# Side-chain changes in a minibinder against a DUF2505 domain-containing protein

Target, a DUF2505 domain-containing protein from Propionibacteriaceae: MKLDYVHTYAATPEQVVALMRTPEFLDDVAKHAGAVAHTVDVSDEATKLGMTLKVPASLTKFVGQTMRIDQIFRFQAAGADGTVPGTVEVDVPGMPVEVNAAAQLRPEGETTRGLYSGELRVRIPLVGKKVEAQVEPFITDAFDGLERRAADWLAR

Starting binder, 70 residues: SQEELERQAKQAAEAAIAQLEKLGPQWFTPEMTQAVVDWIRRLAEDPTPKNIERGKGLSILFALEYERNQ

Structure prediction before any mutation:
Amino acid sequence: MKLDYVHTYAATPEQVVALMRTPEFLDDVAKHAGAVAHTVDVSDEATKLGMTLKVPASLTKFVGQTMRIDQIFRFQAAGADGTVPGTVEVDVPGMPVEVNAAAQLRPEGETTRGLYSGELRVRIPLVGKKVEAQVEPFITDAFDGLERRAADWLAR
Amino acid sequence: SQEELERQAKQAAEAAIAQLEKLGPQWFTPEMTQAVVDWIRRLAEDPTPKNIERGKGLSILFALEYERNQ
Repeated sequence: MKLDYVHTYAATPEQVVALMRTPEFLDDVAKHAGAVAHTVDVSDEATKLGMTLKVPASLTKFVGQTMRIDQIFRFQAAGADGTVPGTVEVDVPGMPVEVNAAAQLRPEGETTRGLYSGELRVRIPLVGKKVEAQVEPFITDAFDGLERRAADWLAR
Repeated sequence: SQEELERQAKQAAEAAIAQLEKLGPQWFTPEMTQAVVDWIRRLAEDPTPKNIERGKGLSILFALEYERNQ
């Protein structure tokens, strides 16, 4: 399934990258997602955010009380026009669900337009595409949540 | 132990199949549901930690979608 998202950031592309590398911002993202635990790893190559979320109460006796979501953000050097290319990967350990997107942070005056384009893949035989349509709202909500937290942080 | 892995694999598969059968009529024909059931059972026949994790993940996926549609 194709995914396309457009974010607006009240900052330059360099400031947006710096925000995405700020551990305290990533802590805030995890808390607002409802994570009961999280990990942050910022390196020269990538920012990694792992979140531990509660599972539905109906399942806790079968699968345990929590699940994990792992996210990786990568941003490269700005090009001649100031656009910063990057990638976003989301993996849900155990689930046959993955997201891989290309990112572009384009300068637009004093703001940045974040373009995210990629795919949601559900690897279930015969039925994966139908399941992709059902999972997609969770992915959209996560990307919208990220934009909201960034807006709050950049307004400070 | 291997015996514990086999027990966990069977439990995870049974949980995933139970959730799939509740969800299946909303998403799948009976034939599609049976194909996914057969696939889940094949995962349990190879009780590696990765396949056990997959069975648990499928249980969560199917249950989240069932609850979302209630």

The target site is largely hydrophobic. It includes helical L59, F62 and V63, a loop and strand running from G94 to V97, and the R123–V127 loop. The helix after that loop adds polar K130, Q134 and D141 among nonpolar neighbours. The binder meets this surface with three helices, chiefly helix 3.

All structures and binding outcomes here are computed predictions, not measurements. Each mutant is compared with the template, the best design up to that point.

## 1. A15W

Binder A15, in helix 1, rests against target F62. What happens with tryptophan here?

Result: Predicted binding is weaker, and the template is unchanged. The mutant cannot be placed reliably on the target, perhaps because an indole ring needs more room than alanine's methyl group occupies.

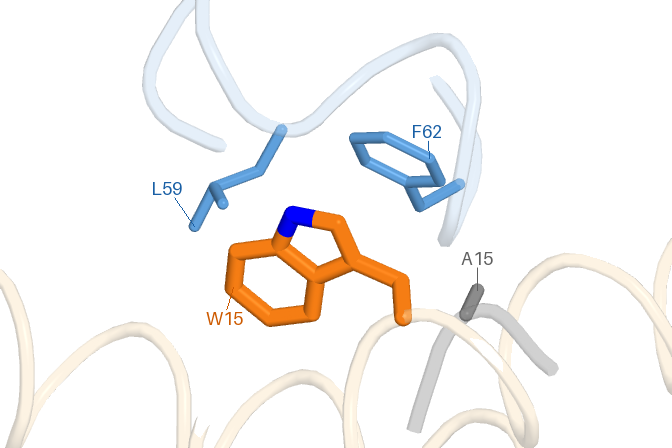
A15W beside target L59 and F62, with the old side chain gray, the new one orange and target residues blue. Dashes in these pictures mark polar contacts in a single prediction; the description keeps to bonds found in a majority of the models.

## 2. R54L

In helix 3, binder R54 hydrogen-bonds to the backbone of target G94 and lies against P96. How does leucine compare?

Result: The mutant is predicted to bind more tightly and becomes the template. L54 gives up the hydrogen bond but keeps the contact with target P96. A compact nonpolar side chain probably suits the proline ring better than a flexible, charged one.

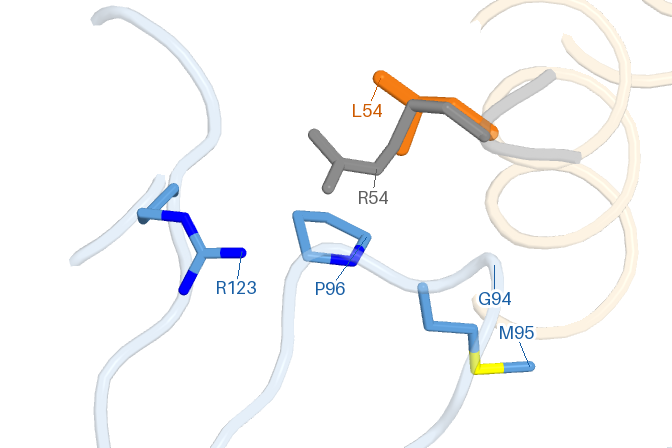
R54L with target G94, M95, P96 and R123.

## 3. E53R

Binder E53, in helix 3, only grazes target G94. Does reversing its charge matter?

Result: Predicted binding is about the same, so the template keeps E53. Arginine also just brushes G94, suggesting that charge matters little at this edge. Elsewhere, binder E65 gains a hydrogen bond to the backbone of target V135, without evident benefit.

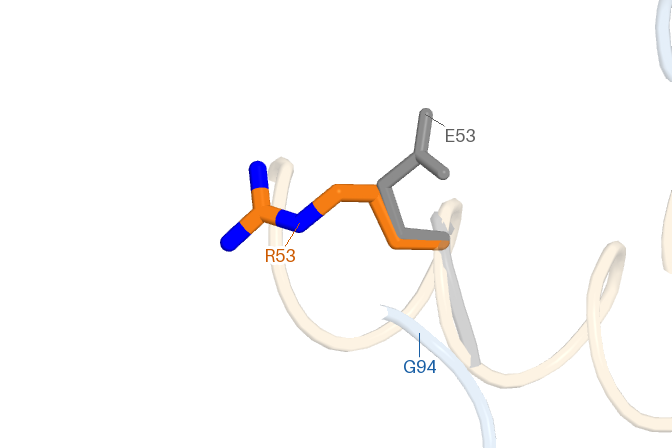
E53R next to target G94.

## 4. S59K

Binder S59, in helix 3, makes faint contact with target L59 and V63. What does lysine do here?

Result: The mutation is predicted to be harmful and is dropped. No dependable binding arrangement emerges. A long, charged side chain may be hard to accommodate beside these hydrophobic residues.

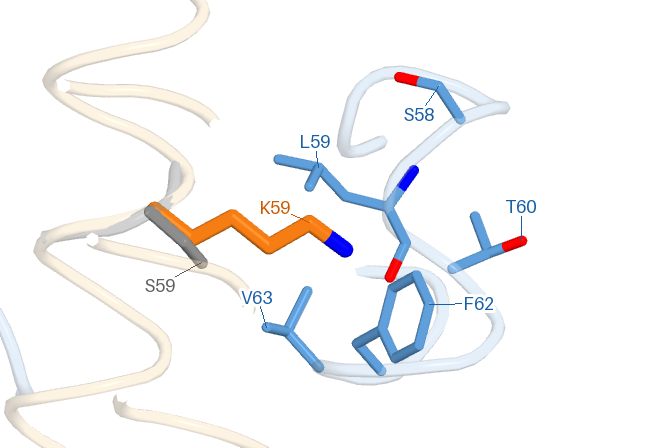
S59K laid onto the earlier design's pose, near target S58, L59, T60, F62 and V63.

## 5. G57Y

Binder G57, in helix 3, is just within reach of target G94 and M95. What follows from giving it a tyrosine ring?

Result: Predicted binding is far weaker, and glycine stays. The modelled complex is uncertain. Having no side chain probably lets the helix approach the target loop closely, and tyrosine would push them apart.

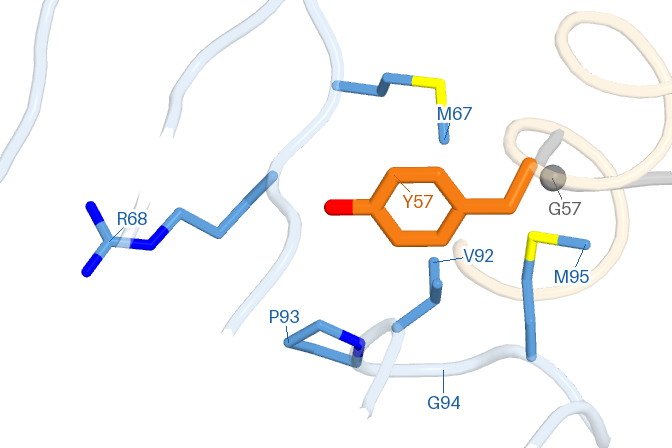
G57Y among target M67, R68 and V92–M95.

## 6. A35I

In helix 2, binder A35 lightly touches target L126. How does the larger isoleucine fare?

Result: This mutant is predicted to bind much more weakly and is set aside. Its position on the target is unresolved. The branched side chain may crowd the loop or disturb the binder's helix, so a light contact need not mean spare room.

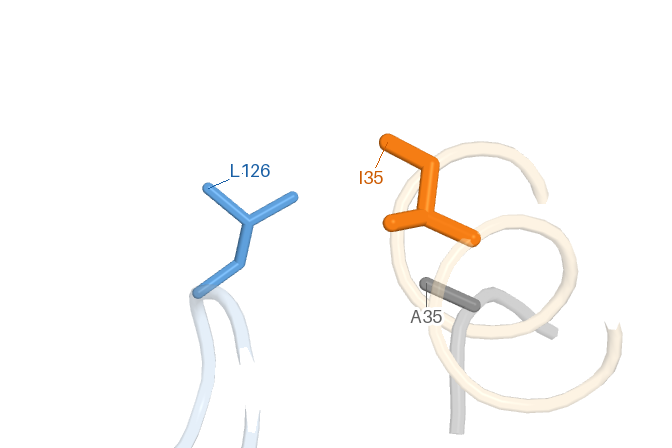
A35I beside target L126.

## 7. E67D

Binder E67, late in helix 3, leans on target P56. What if aspartate shortens it by one carbon?

Result: The mutation is predicted to be harmless, but it is not carried forward. D67 scarcely reaches P56, while binder N69 gains a hydrogen bond to target Q134. Either the proline contact contributes little or the two changes offset each other.

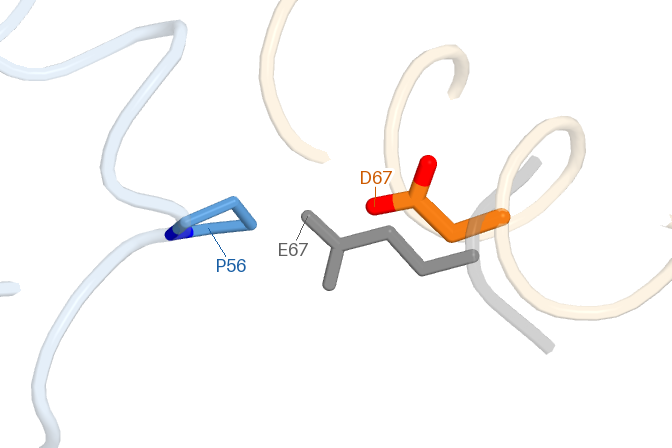
E67D near target P56.

## 8. L58W

Binder L58, in helix 3, contacts both target P96 and I124. What is the effect of tryptophan?

Result: Predicted binding is much weaker, so the template retains leucine. No well-defined complex is obtained. Leucine seems to fit between two target loops, where a broad, rigid ring may not.

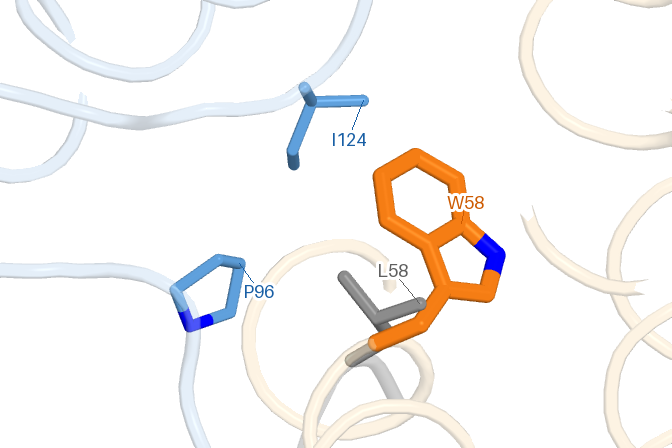
L58W with target P96 and I124.

## 9. E65I

Binder E65, in helix 3, lies against target Q134. What happens when isoleucine replaces the acid?

Result: The mutant is predicted to bind far more tightly and is the new template. I65 still meets Q134, and binder R68 gains a salt bridge with target D141. Meanwhile, binder I60 loses contact with target L59, and binder L61 with target V131. Removing a partly buried charge may let this end of the helix settle against the target, with the salt bridge possibly adding to the gain.

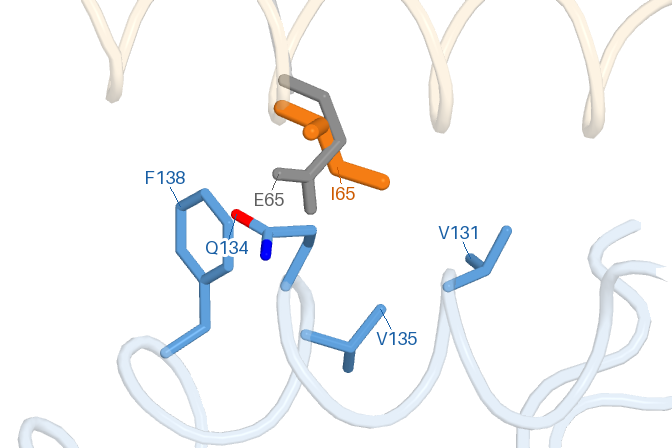
E65I with target V131, Q134, V135 and F138.

## 10. W39T

Binder W39, in helix 2, covers target I124 and P125. How does the smaller threonine perform?

Result: It is predicted to bind more weakly, and W39 remains. T39 loses I124 and only skims P125. Binder A35 now sits against target L126, but this apparently cannot replace the broad nonpolar surface of tryptophan.

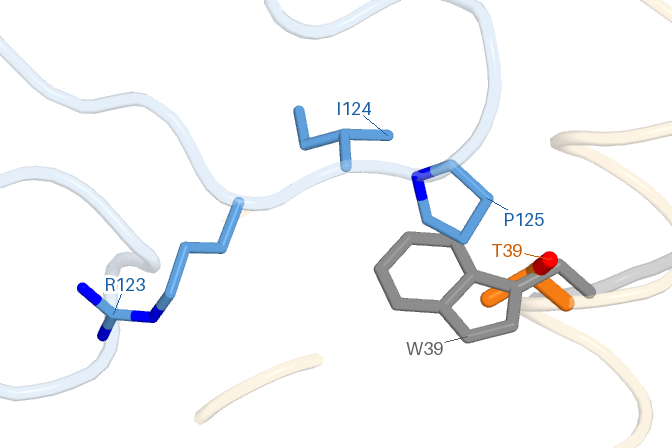
W39T beside target R123, I124 and P125.

## 11. N69S

In the current template, binder N69 at the end of helix 3 hydrogen-bonds to target Q134. What changes with serine?

Result: Predicted binding is essentially unchanged, and the template stays. S69 makes no consistent target contact. The lost hydrogen bond is probably worth little because water can satisfy both partners.

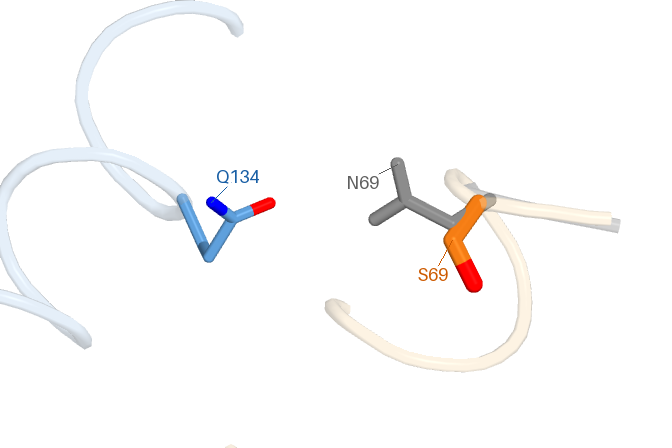
N69S near target Q134.

## 12. L61Y

Binder L61, in helix 3, nestles against target M95 and V97. What does tyrosine do in its place?

Result: The mutation is predicted to be very harmful and is discarded. The binder has no reliable placement. Tyrosine may be too long for this hydrophobic patch, and burying its hydroxyl without a partner would add a cost.

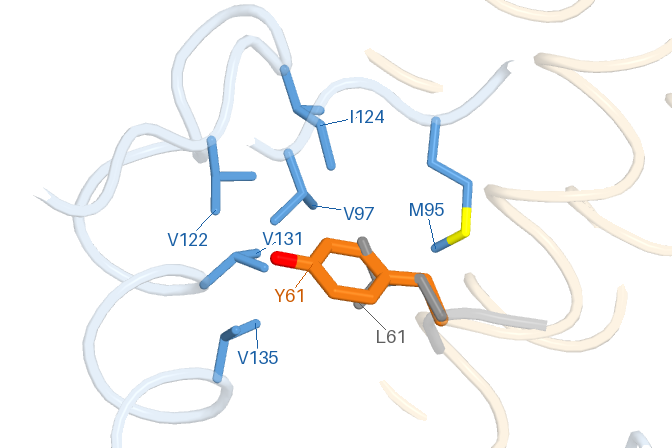
L61Y among target M95, V97, V122, I124, V131 and V135.

## 13. E67I

Binder E67 still rests on target P56. Does nonpolar isoleucine make a difference?

Result: Predicted binding holds about level, so E67 stays. I67 keeps the same proline contact. Together with E67D, this suggests that neither charge nor exact shape matters much here.

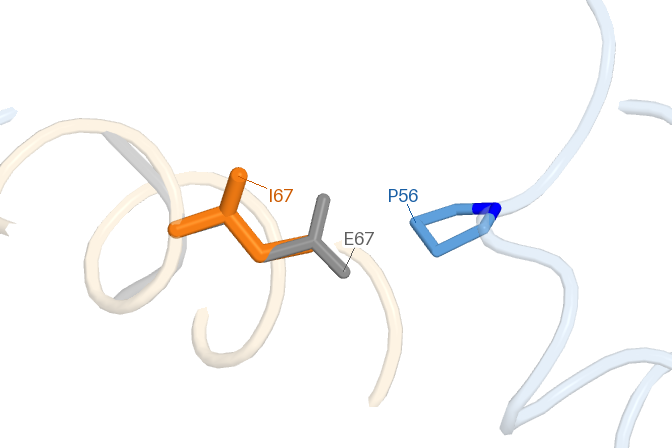
E67I beside target P56.

## 14. W27I

Binder W27, in helix 1, touches target K130, V131 and Q134 in the starting design, but only Q134 in the current template. How does isoleucine compare?

Result: The mutation is predicted to be helpful and joins the template. I27 also lies against Q134, so the contacts do not explain the gain. A smaller side chain may simply fit more easily beside the target helix.

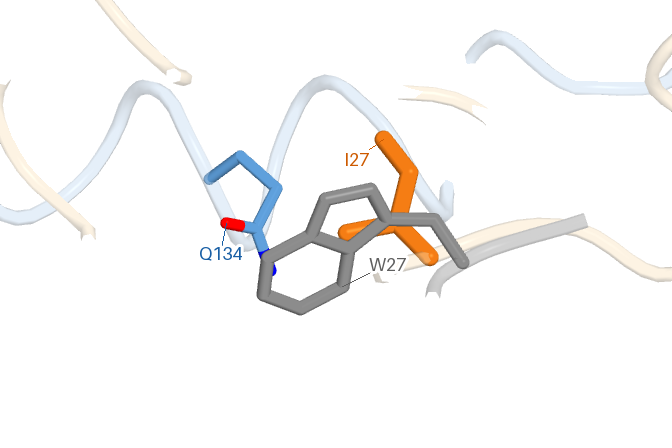
W27I next to target Q134.

## 15. K56R

Binder K56, in helix 3, runs alongside target V63. What if arginine carries the positive charge instead?

Result: The mutant is predicted to bind about as tightly, and lysine is kept. R56 preserves the V63 contact, presumably because both side chains offer a similar hydrocarbon stem.

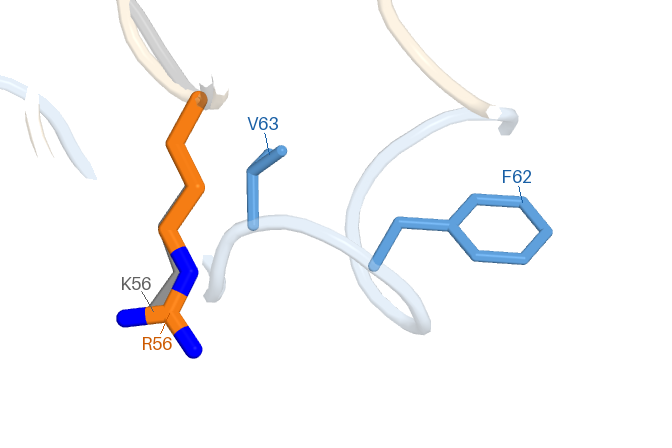
K56R with target F62 and V63.

## 16. I27V

Binder I27 contacts target Q134. What comes of trimming it to valine?

Result: The change is predicted to be harmless, and the template keeps I27. Valine still reaches Q134, so isoleucine's extra carbon appears dispensable.

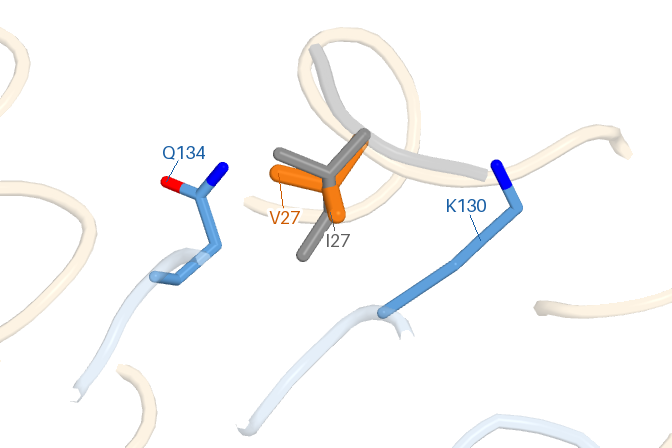
I27V near target K130 and Q134.

## 17. E53F

Binder E53 remains in slight contact with target G94. What does phenylalanine do at this position?

Result: Predicted binding hardly moves, and the mutation is not adopted. F53 settles against target P93 and G94, yet the added contact brings no clear benefit. As with E53R, the position seems peripheral enough to accept very different side chains.

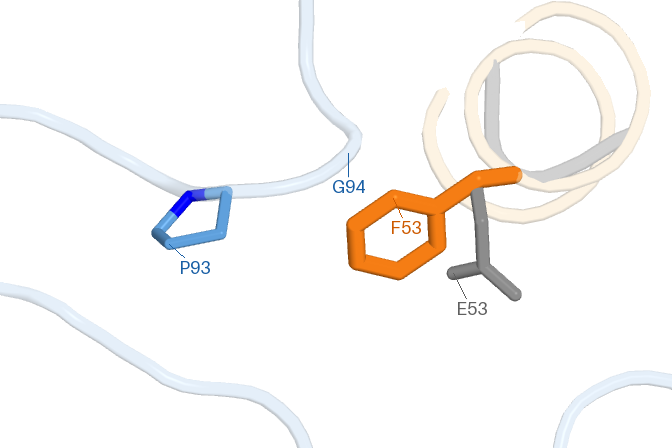
E53F beside target P93 and G94.

## 18. F62I

The binder's own F62, in helix 3, presses against target I124. How does isoleucine fare in place of the ring?

Result: Predicted binding is far weaker, and phenylalanine stays. I62 has no lasting target contact, and the interface rearranges. Binder F28 leaves target V127 and K130 and picks up Q134. Binder Q19 trades its contact with target L59 for a hydrogen bond to S58, and binder A12 meets target F62. These shifts suggest that the ring both covers I124 and helps hold the binder's helices in position.

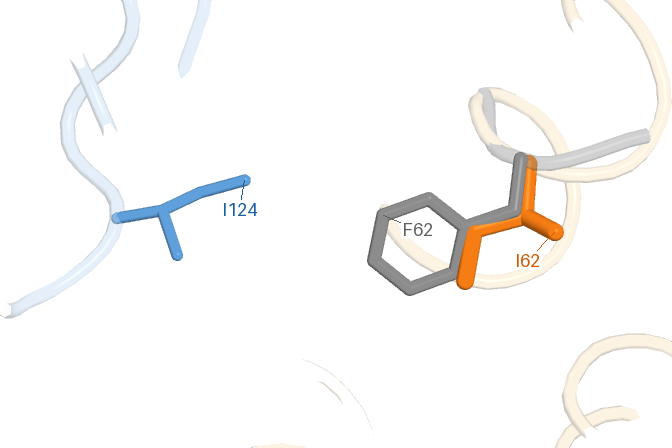
Binder mutation F62I with target I124.

## What this target wants from a binder

The best design overall carries W27I, R54L and E65I, and is predicted to bind far more tightly than the start, with a confidently modelled interface.

Final binder: SQEELERQAKQAAEAAIAQLEKLGPQIFTPEMTQAVVDWIRRLAEDPTPKNIELGKGLSILFALIYERNQ

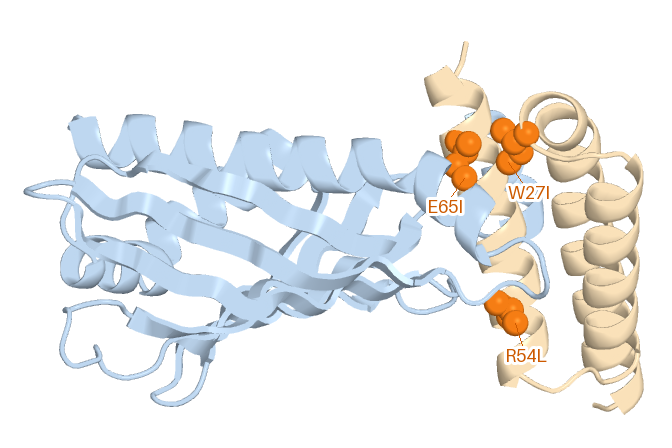
The whole final complex, with the target pale blue, the binder pale orange and side chains that differ from the start as orange spheres.

The predictions favor a closely fitted hydrophobic face on helix 3. Binder L58 spans target P96 and I124, binder L61 meets target M95 and V97, and binder F62 lays an aromatic ring on target I124. From helix 2, the large W39 covers target I124 and P125. Binder F28, M32, V36, I60 and L64 extend the nonpolar surface, though no mutant tests them.

Around this core, the predictions favor aliphatic side chains: leucine over arginine at binder position 54, isoleucine over glutamate at 65, and isoleucine or valine at 27. Binder R68 supplies a modelled salt bridge to target D141, whose separate value is untested. Binder positions 53, 56, 67 and 69 tolerate the substitutions tried.

The changes to avoid, according to the predictions, are added bulk at the binder's small A15, A35, G57 and S59, large aromatics in place of L58 or L61, and loss of the rings at W39 or F62.